The target, a PTS EIIB type-4 domain-containing protein from unclassified Elusimicrobiota: MPIILARIDDRLVHGQVVEGWLRVINAGFIVVVNDAVAGDEMQSALYSISIPPGIKIECLTVRDAVKKFTCGYFEKEKVLVLFSNPSDVLELIKGGARLDSVNVGGLHFSEGKQQIGKGLSVDEQDVTALQEIAKAGVELEGRVLPMDERLNVIELIAKHYKKEN

The starting design, a 74-residue minibinder: MEEKKIKLTRKQFKELYKRHKKYVKDNADFSDEDYLNAKNKEELEEYIRKSEEYMERRDKFFNEREKERVEFVD

Predicted structure:
Amino acid sequence: MPIILARIDDRLVHGQVVEGWLRVINAGFIVVVNDAVAGDEMQSALYSISIPPGIKIECLTVRDAVKKFTCGYFEKEKVLVLFSNPSDVLELIKGGARLDSVNVGGLHFSEGKQQIGKGLSVDEQDVTALQEIAKAGVELEGRVLPMDERLNVIELIAKHYKKEN
Amino acid sequence: MEEKKIKLTRKQFKELYKRHKKYVKDNADFSDEDYLNAKNKEELEEYIRKSEEYMERRDKFFNEREKERVEFVD
Repeated sequence: MPIILARIDDRLVHGQVVEGWLRVINAGFIVVVNDAVAGDEMQSALYSISIPPGIKIECLTVRDAVKKFTCGYFEKEKVLVLFSNPSDVLELIKGGARLDSVNVGGLHFSEGKQQIGKGLSVDEQDVTALQEIAKAGVELEGRVLPMDERLNVIELIAKHYKKEN
Repeated sequence: MEEKKIKLTRKQFKELYKRHKKYVKDNADFSDEDYLNAKNKEELEEYIRKSEEYMERRDKFFNEREKERVEFVD
């Protein structure tokens, strides 16, 4: 399996990735799955210049990511895949990409979201997608940095999220 | 593996640099745990110092990579 870490981080490529995760995982390829970033050449260039030399990066729409992960394009790579939200992860899984685990690394607070843990605020759309990801047999673990305790995200939702009617 | 050059006009580079500065500033929260666990003025000052050091490291890294990767086309 080419994916060595799948991470949801609503800030995508930033310090926790470039100075945290990339230093402890042996990724040779970063894939950013985000329709807005895939269409923004300046943002893609910023990410390319911001990562350590020797690591490849591609910014893909969700549709193109489904195609590339299911056709063997990344077969010989060690991939860190980044998503900005749970819905895009679910779409990748529904498209046939295989994931055993997803790191829920950062979902920051904004209007309409409820905090369920440190750095983890969710709305109903997030909860629905996370629950469907878990229903597909994918572990959802909460860690900001590699050495943090692995938290069970579904348990955090059950304990702290209050569904509104 | 040889990295490809990023070909930019000087106007485009100014926009890239502006995005870099904003992005580094907006995302200088390297570890949420340090901020959330700051219990006194001393710990908060240490978090601020770490954030400033992070921004300085990323600026230095960007400047070095710009010299290696950016090719001006105007």

The site had a largely hydrophobic stretch, running from target Met42 through Leu46 and Ile49 to Pro53, and a more polar patch around target Arg11, His14 and Glu19. The binder covered both, mainly with helices 1 and 3. All structures and binding outcomes here were computed, and none was tested by experiment. Each mutant was made from and compared with the baseline, the best design up to that point.

R58F replaced an arginine in binder helix 3 that formed a salt bridge with target Glu19 and a hydrogen bond to the backbone of target Ser50. The swap was predicted to diminish binding sharply. Phe58 lay against target Gly15 and made neither polar contact. A rigid aromatic ring may have been a poor fit beside this polar patch.

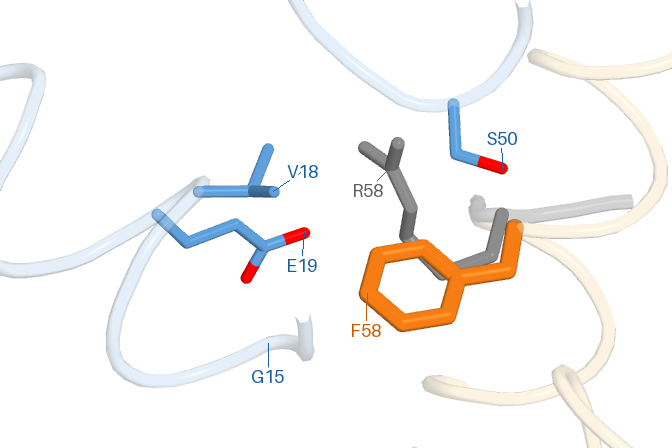
R58F near target Gly15, Val18, Glu19 and Ser50, with the old side chain gray, the new one orange and the target's residues blue. Each close-up shows one of several predicted models, with close polar atoms joined by dashes; some don't hold up in repeat predictions, and the text doesn't count them.

F61W enlarged a helix 3 ring that rested on target Ser50 and Ile51. The mutant was predicted to bind more weakly. Trp61 hydrogen-bonded to the backbone of target Ile49 and Ser50 and touched Ser50, Pro52 and Pro53, but left Ile51. The added bonds apparently did not make up for the fit of phenylalanine.

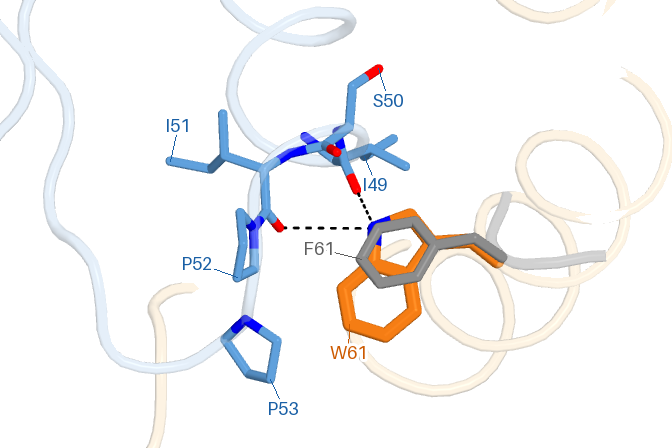
F61W beside target Ile49, Ser50, Ile51, Pro52 and Pro53.

L16Q put an amide in helix 1, where leucine had nestled against target Met42, Ala45 and Leu46. The predicted effect was strongly negative. The binder adopted a different pose, with Gln16 hydrogen-bonded to target Arg23. A polar group is costly to bury among hydrophobic side chains, which probably disfavored the original arrangement.

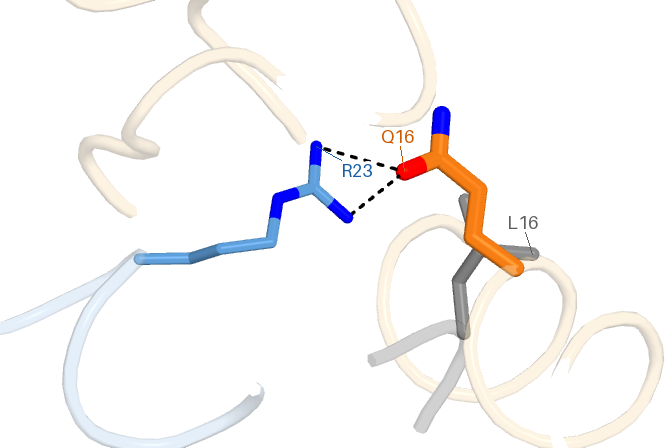
L16Q and target Arg23, with the old binder laid onto the new pose.

E33D shortened an acidic side chain in helix 2 that only grazed target Lys118. Predicted binding was essentially unchanged, and the swap was not kept. Asp33 brushed target Gln115, Lys118 and Gly119, while binder Asp32 gained contact with target His108. This peripheral position seemed to accept either acid.

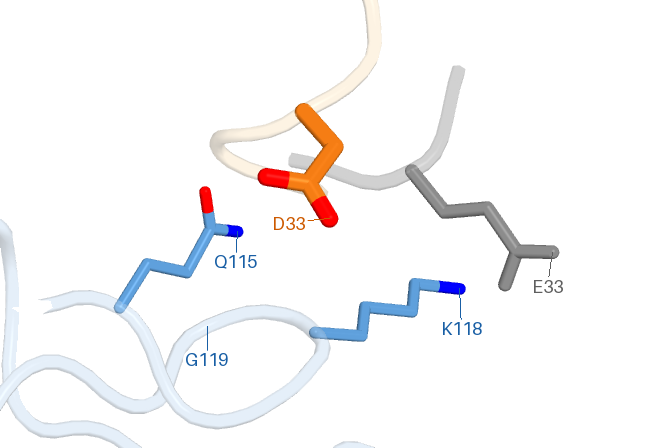
E33D near target Gln115, Lys118 and Gly119, with the old binder laid onto the new pose.

M55K introduced a charge at a helix 3 methionine with no lasting contact to the target. By the model, the mutant was much less likely to bind. Lys55 had no steady partner either, and binder Ile6 gained contact with target Ile49, so the contacts did not explain the result. The methionine may have supported the binder's own fold.

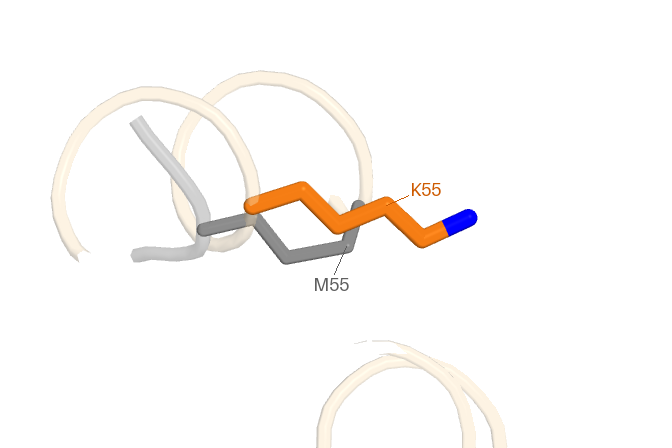
M55K, with no target residue close enough to be drawn.

L16F/F62Y changed the helix 1 leucine lying on target Met42, Ala45 and Leu46, together with a helix 3 phenylalanine lying on target Ile49. The pair was predicted to diminish binding greatly, and the binder could not be placed reliably. Extra bulk at binder position 16 or a buried hydroxyl at 62 could have disturbed the hydrophobic interface, but their effects were not separated.

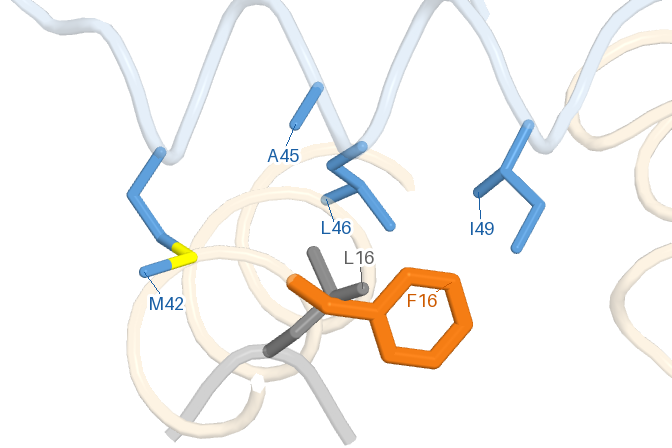
L16F near target Met42, Ala45, Leu46 and Ile49, with the mutant laid onto the earlier design's pose.

F61A removed the binder ring that covered target Ser50 and Ile51. The predicted effect was negative. Ala61 held no steady contact, and binder Glu3 and Arg65 both came away from target Pro53, although binder Ile6 picked up target Ser48 and Ile49. With tryptophan also disfavored, the position seemed to need a particular size and shape.

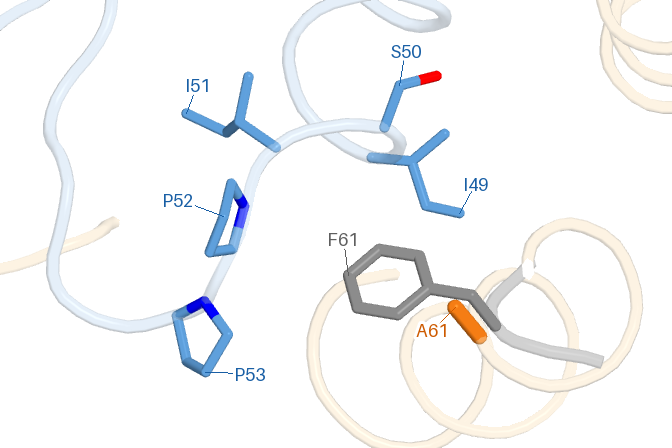
F61A beside target Ile49, Ser50, Ile51, Pro52 and Pro53.

I6V trimmed a residue in binder strand 1 that was only loosely in touch with target Ala45, Ser48 and Ile49. This mutant was predicted to bind more weakly. Val6 settled on target Ile49, but binder Arg19 lost its hydrogen bond to target Gln43, and binder Tyr23 left target His14. A small local change may have shifted the seating of helix 1.

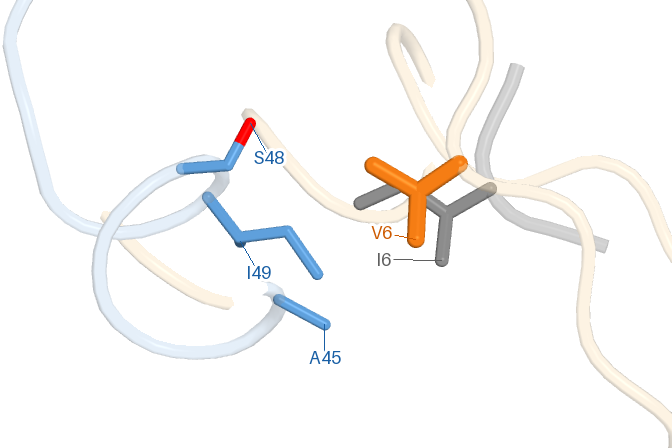
I6V next to target Ala45, Ser48 and Ile49.

L16F/F61G enlarged the leucine facing target Met42, Ala45 and Leu46 and deleted the side chain facing target Ser50 and Ile51. Modelled binding became much less likely. Phe16 kept the leucine's partners and added target Ile49, whereas Gly61 made no lasting contact. Glycine removes packing surface and tends to destabilize helices, so it probably contributed, though the larger ring at binder position 16 may have done so too.

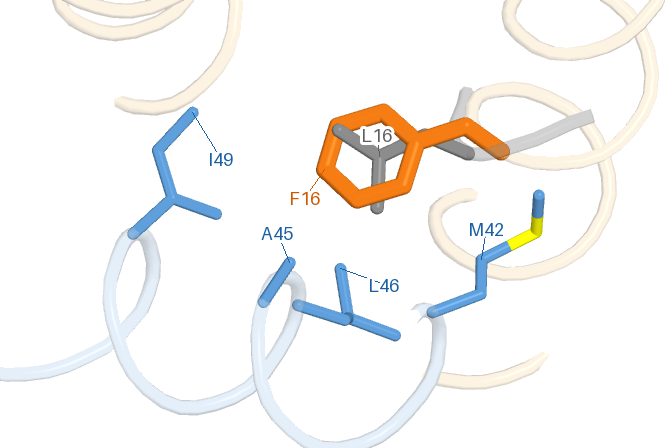
L16F among target Met42, Ala45, Leu46 and Ile49.

F30Y/R58Q altered a loop phenylalanine that lay across target Gly15, Gln16 and Glu19, with a backbone hydrogen bond to Gln16, and the arginine that linked target Glu19 and Ser50. The predicted effect was strongly negative. Tyr30 had no stable hold on the target, and Gln58 scarcely reached target Glu19. Loosening both binder residues around the polar patch was a plausible cause.

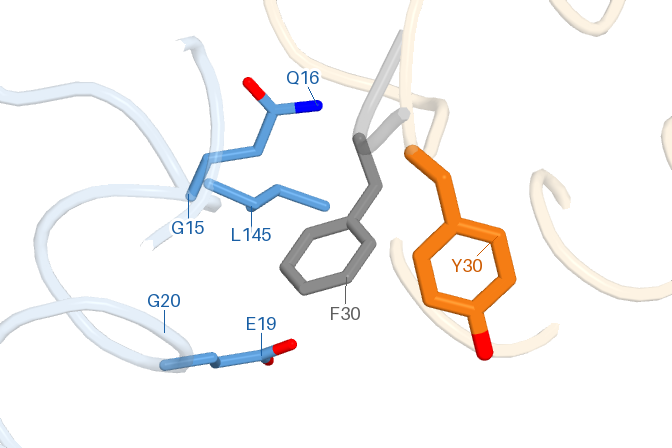
F30Y near target Gly15, Gln16, Glu19, Gly20 and Leu145.

F30Y/F61M combined the same loop swap, over target Gly15, Gln16 and Glu19, with a methionine in place of the ring on target Ser50 and Ile51. The mutant was predicted to bind far more weakly. Tyr30 only skimmed target Gln16, and Met61 only skimmed target Ser50. Neither the more polar ring nor the flexible chain appeared to reproduce phenylalanine's packing, and the loss could not be assigned to just one.

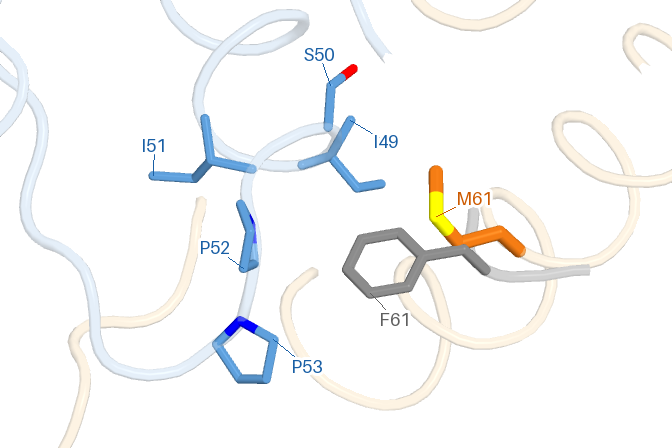
F61M beside target Ile49, Ser50, Ile51, Pro52 and Pro53.

D26L/R58E replaced a helix 1 aspartate at the edge of target Arg11 and reversed the charge of the arginine paired with target Glu19. These swaps were predicted to diminish binding severely. The backbone of Leu26 hydrogen-bonded to target Arg11, Glu58 brushed target Gly15 and Gln16, and binder Tyr54 lost target Gly15 and Glu19. Repulsion between the new glutamate and target Glu19 was a likely factor, though neither swap was tested alone.

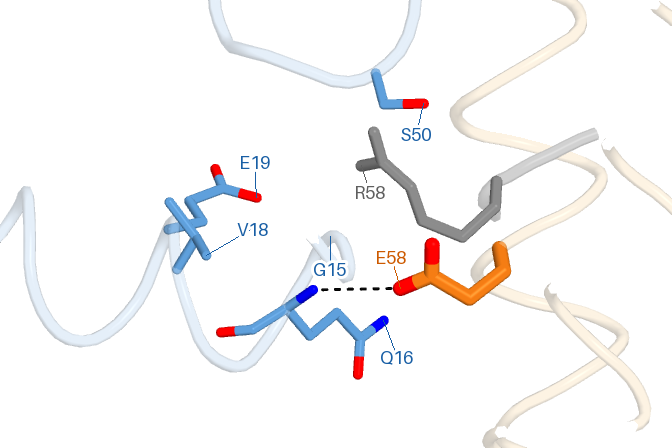
R58E near target Gly15, Gln16, Val18, Glu19 and Ser50.

E3Q/D29L removed two acids from binder loops, one resting on target Pro53 and the other in faint contact with target Arg11 and Gln16. By the model, this mutant was less likely to bind. Leu29 lay against target Gly15 and Glu19 and made a backbone hydrogen bond to Gln16, while Gln3 left target Pro53 and only grazed Ile55. The loss at one loop may have outweighed the new contacts at the other.

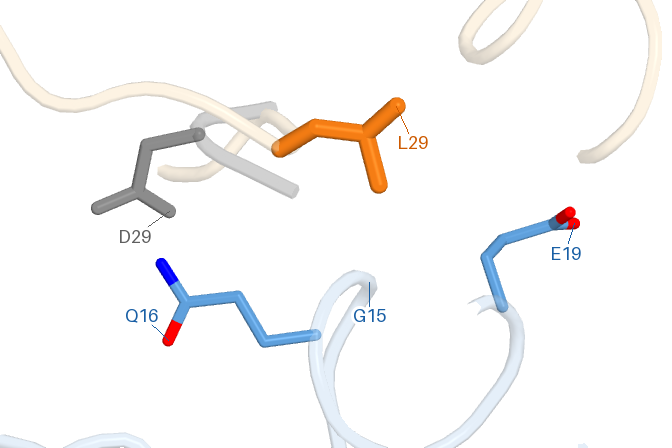
D29L near target Gly15, Gln16 and Glu19, with the old binder laid onto the new pose.

R58L placed an aliphatic side chain where arginine had bonded to target Glu19 and the Ser50 backbone. The predicted effect was about neutral, and the baseline was retained. Leu58 made no steady contact, and binder Tyr23 came away from target Val13. The salt bridge therefore looked dispensable, which suggested that the earlier results at binder position 58 owed more to the incoming residues or their companion swaps. Leucine's strong preference for helices may have helped it fit.

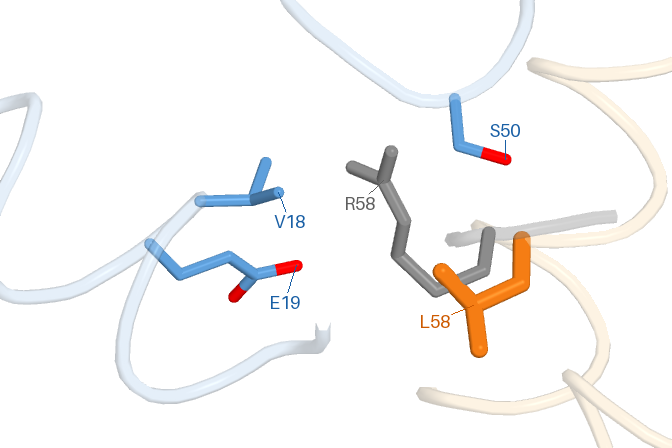
R58L near target Val18, Glu19 and Ser50.

Q12I/F61Q exchanged a helix 1 glutamine touching target Met42 and the phenylalanine touching target Ser50 and Ile51. Much weaker binding was predicted. Ile12 kept only marginal contact with target Met42, and Gln61 barely reached target Glu19. Losing the ring probably accounted for part of the drop, as every replacement of Phe61 suggested, while the share of Q12I remained unknown.

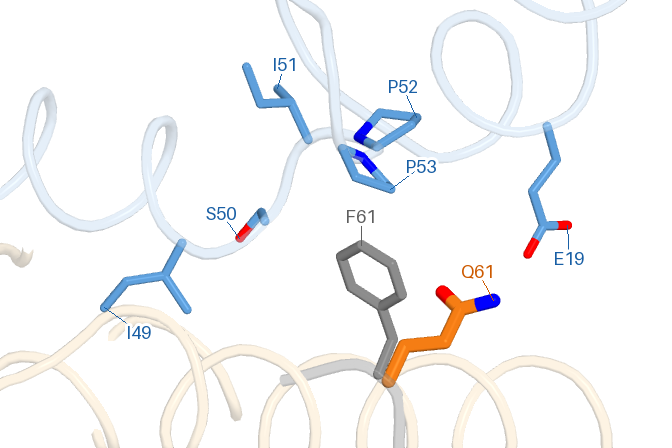
F61Q with target Glu19, Ile49, Ser50, Ile51, Pro52 and Pro53.

L16F/R19Y put aromatic rings on neighboring turns of helix 1. The leucine had contacted target Met42, Ala45 and Leu46, and the arginine had formed a salt bridge with target Asp40, leaned on Met42 and hydrogen-bonded to Gln43. The mutant was far less likely to bind, by the model, and no dependable pose emerged. Crowding, loss of the charge pair, or both could have been responsible.

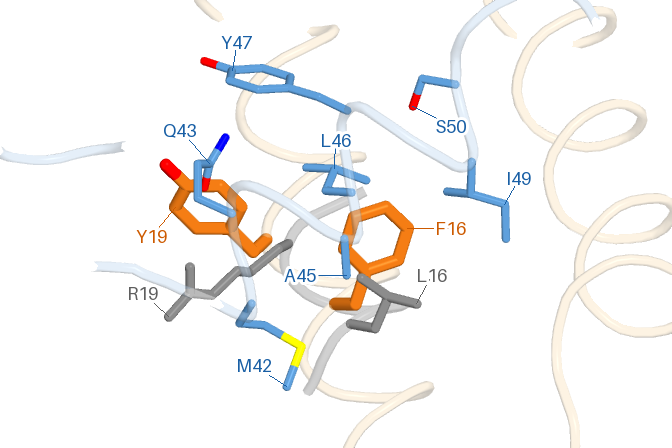
L16F/R19Y near target Met42, Gln43, Ala45, Leu46, Tyr47, Ile49 and Ser50, with the mutant laid onto the earlier design's pose.

Y23S/N27D changed two residues further along helix 1. The tyrosine had touched target Val13, His14 and Leu46 and hydrogen-bonded to the Val13 backbone, while the asparagine had rested on target Arg11 and His14. The pair was predicted to boost binding and became the new baseline. Ser23 made no lasting contact, but Asp27 formed a salt bridge with target Arg11 and hydrogen bonds to His14 and the Gly15 backbone. Binder Phe62 also gained target Leu46, and binder Arg58 gained target Val18. A carboxylate plausibly suited this cluster of hydrogen-bond donors, and the small serine may have let it approach, although neither swap was isolated.

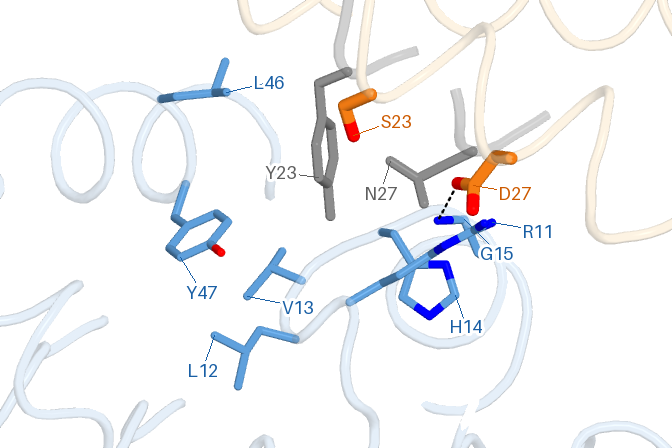
Y23S/N27D with target Arg11, Leu12, Val13, His14, Gly15, Leu46 and Tyr47.

R19D, made on the Y23S/N27D baseline, reversed the charge of the helix 1 arginine that engaged target Asp40, Met42 and Gln43. The predicted effect was strongly negative, and the binder's placement became uncertain. The short aspartate probably could not replace those contacts and would have faced a like charge at target Asp40.

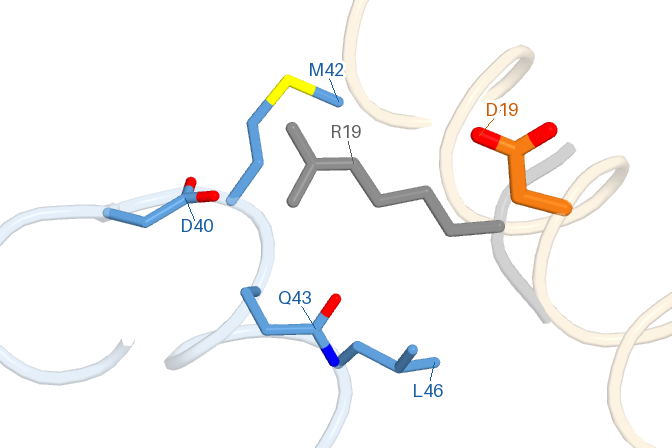
R19D near target Asp40, Met42, Gln43 and Leu46.

L16V shortened the helix 1 leucine, which in this baseline touched target Met42, Ala45, Leu46 and Ile49. The mutant was predicted to bind more tightly, and the swap was kept. Val16 stayed on target Met42 and Leu46, binder Val70 gained target Ile49, and binder Arg58 lost its hydrogen bond to target Ser50. A smaller side chain that remained hydrophobic may have let the surfaces settle together, consistent with the poor predictions for glutamine and for the phenylalanine-containing mutants at this position.

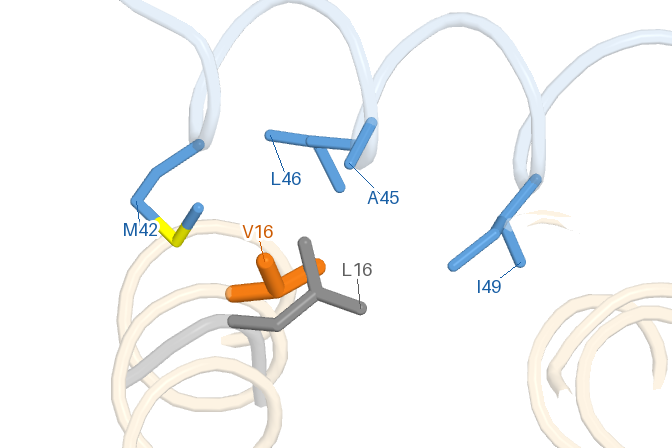
L16V among target Met42, Ala45, Leu46 and Ile49.

The best design overall carried L16V/Y23S/N27D, had a confidently modelled interface, and was predicted to bind more tightly than the start: MEEKKIKLTRKQFKEVYKRHKKSVKDDADFSDEDYLNAKNKEELEEYIRKSEEYMERRDKFFNEREKERVEFVD

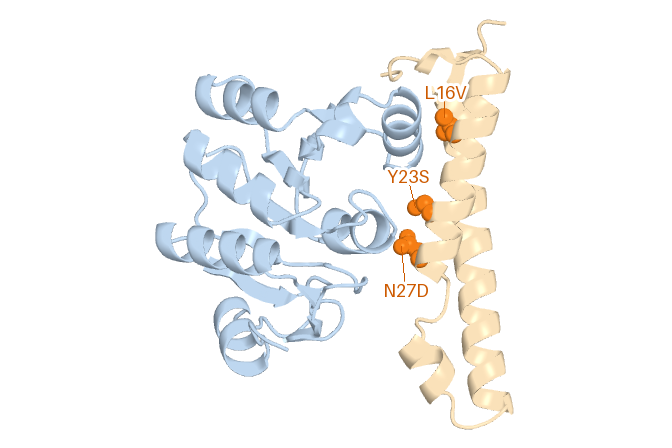
The final complex, with the target pale blue, the binder pale orange and the side chains changed by L16V/Y23S/N27D as orange spheres.

The predictions favored a binder that matched the hydrophobic stretch closely and placed complementary charges beside it. On helix 1, that meant a compact hydrophobic residue at position 16 against target Met42 and Leu46, with valine the best tried, and arginine at 19 opposite target Asp40 and Gln43. Aspartate at 27, facing target Arg11, His14 and Gly15, was favored together with serine at 23. On helix 3, phenylalanine was preferred at 61, over target Ser50 and Ile51. Binder Phe62 and Arg65 covered target Ile49 and its surroundings, and binder Arg57 paired with target Glu19, though none of these was tested alone. Binder position 58 accepted arginine or leucine.

The predictions argued against glutamine at binder position 16, an acid at 19, phenylalanine at 58, and either enlarging or removing the ring at 61. They also favored keeping binder Ile6 and Met55, despite how little either initially touched the target. Phenylalanine at 16, tyrosine at 30 and glutamate or glutamine at 58 appeared only in double mutants, all predicted to bind far more weakly, so the case for avoiding them was suggestive but less direct.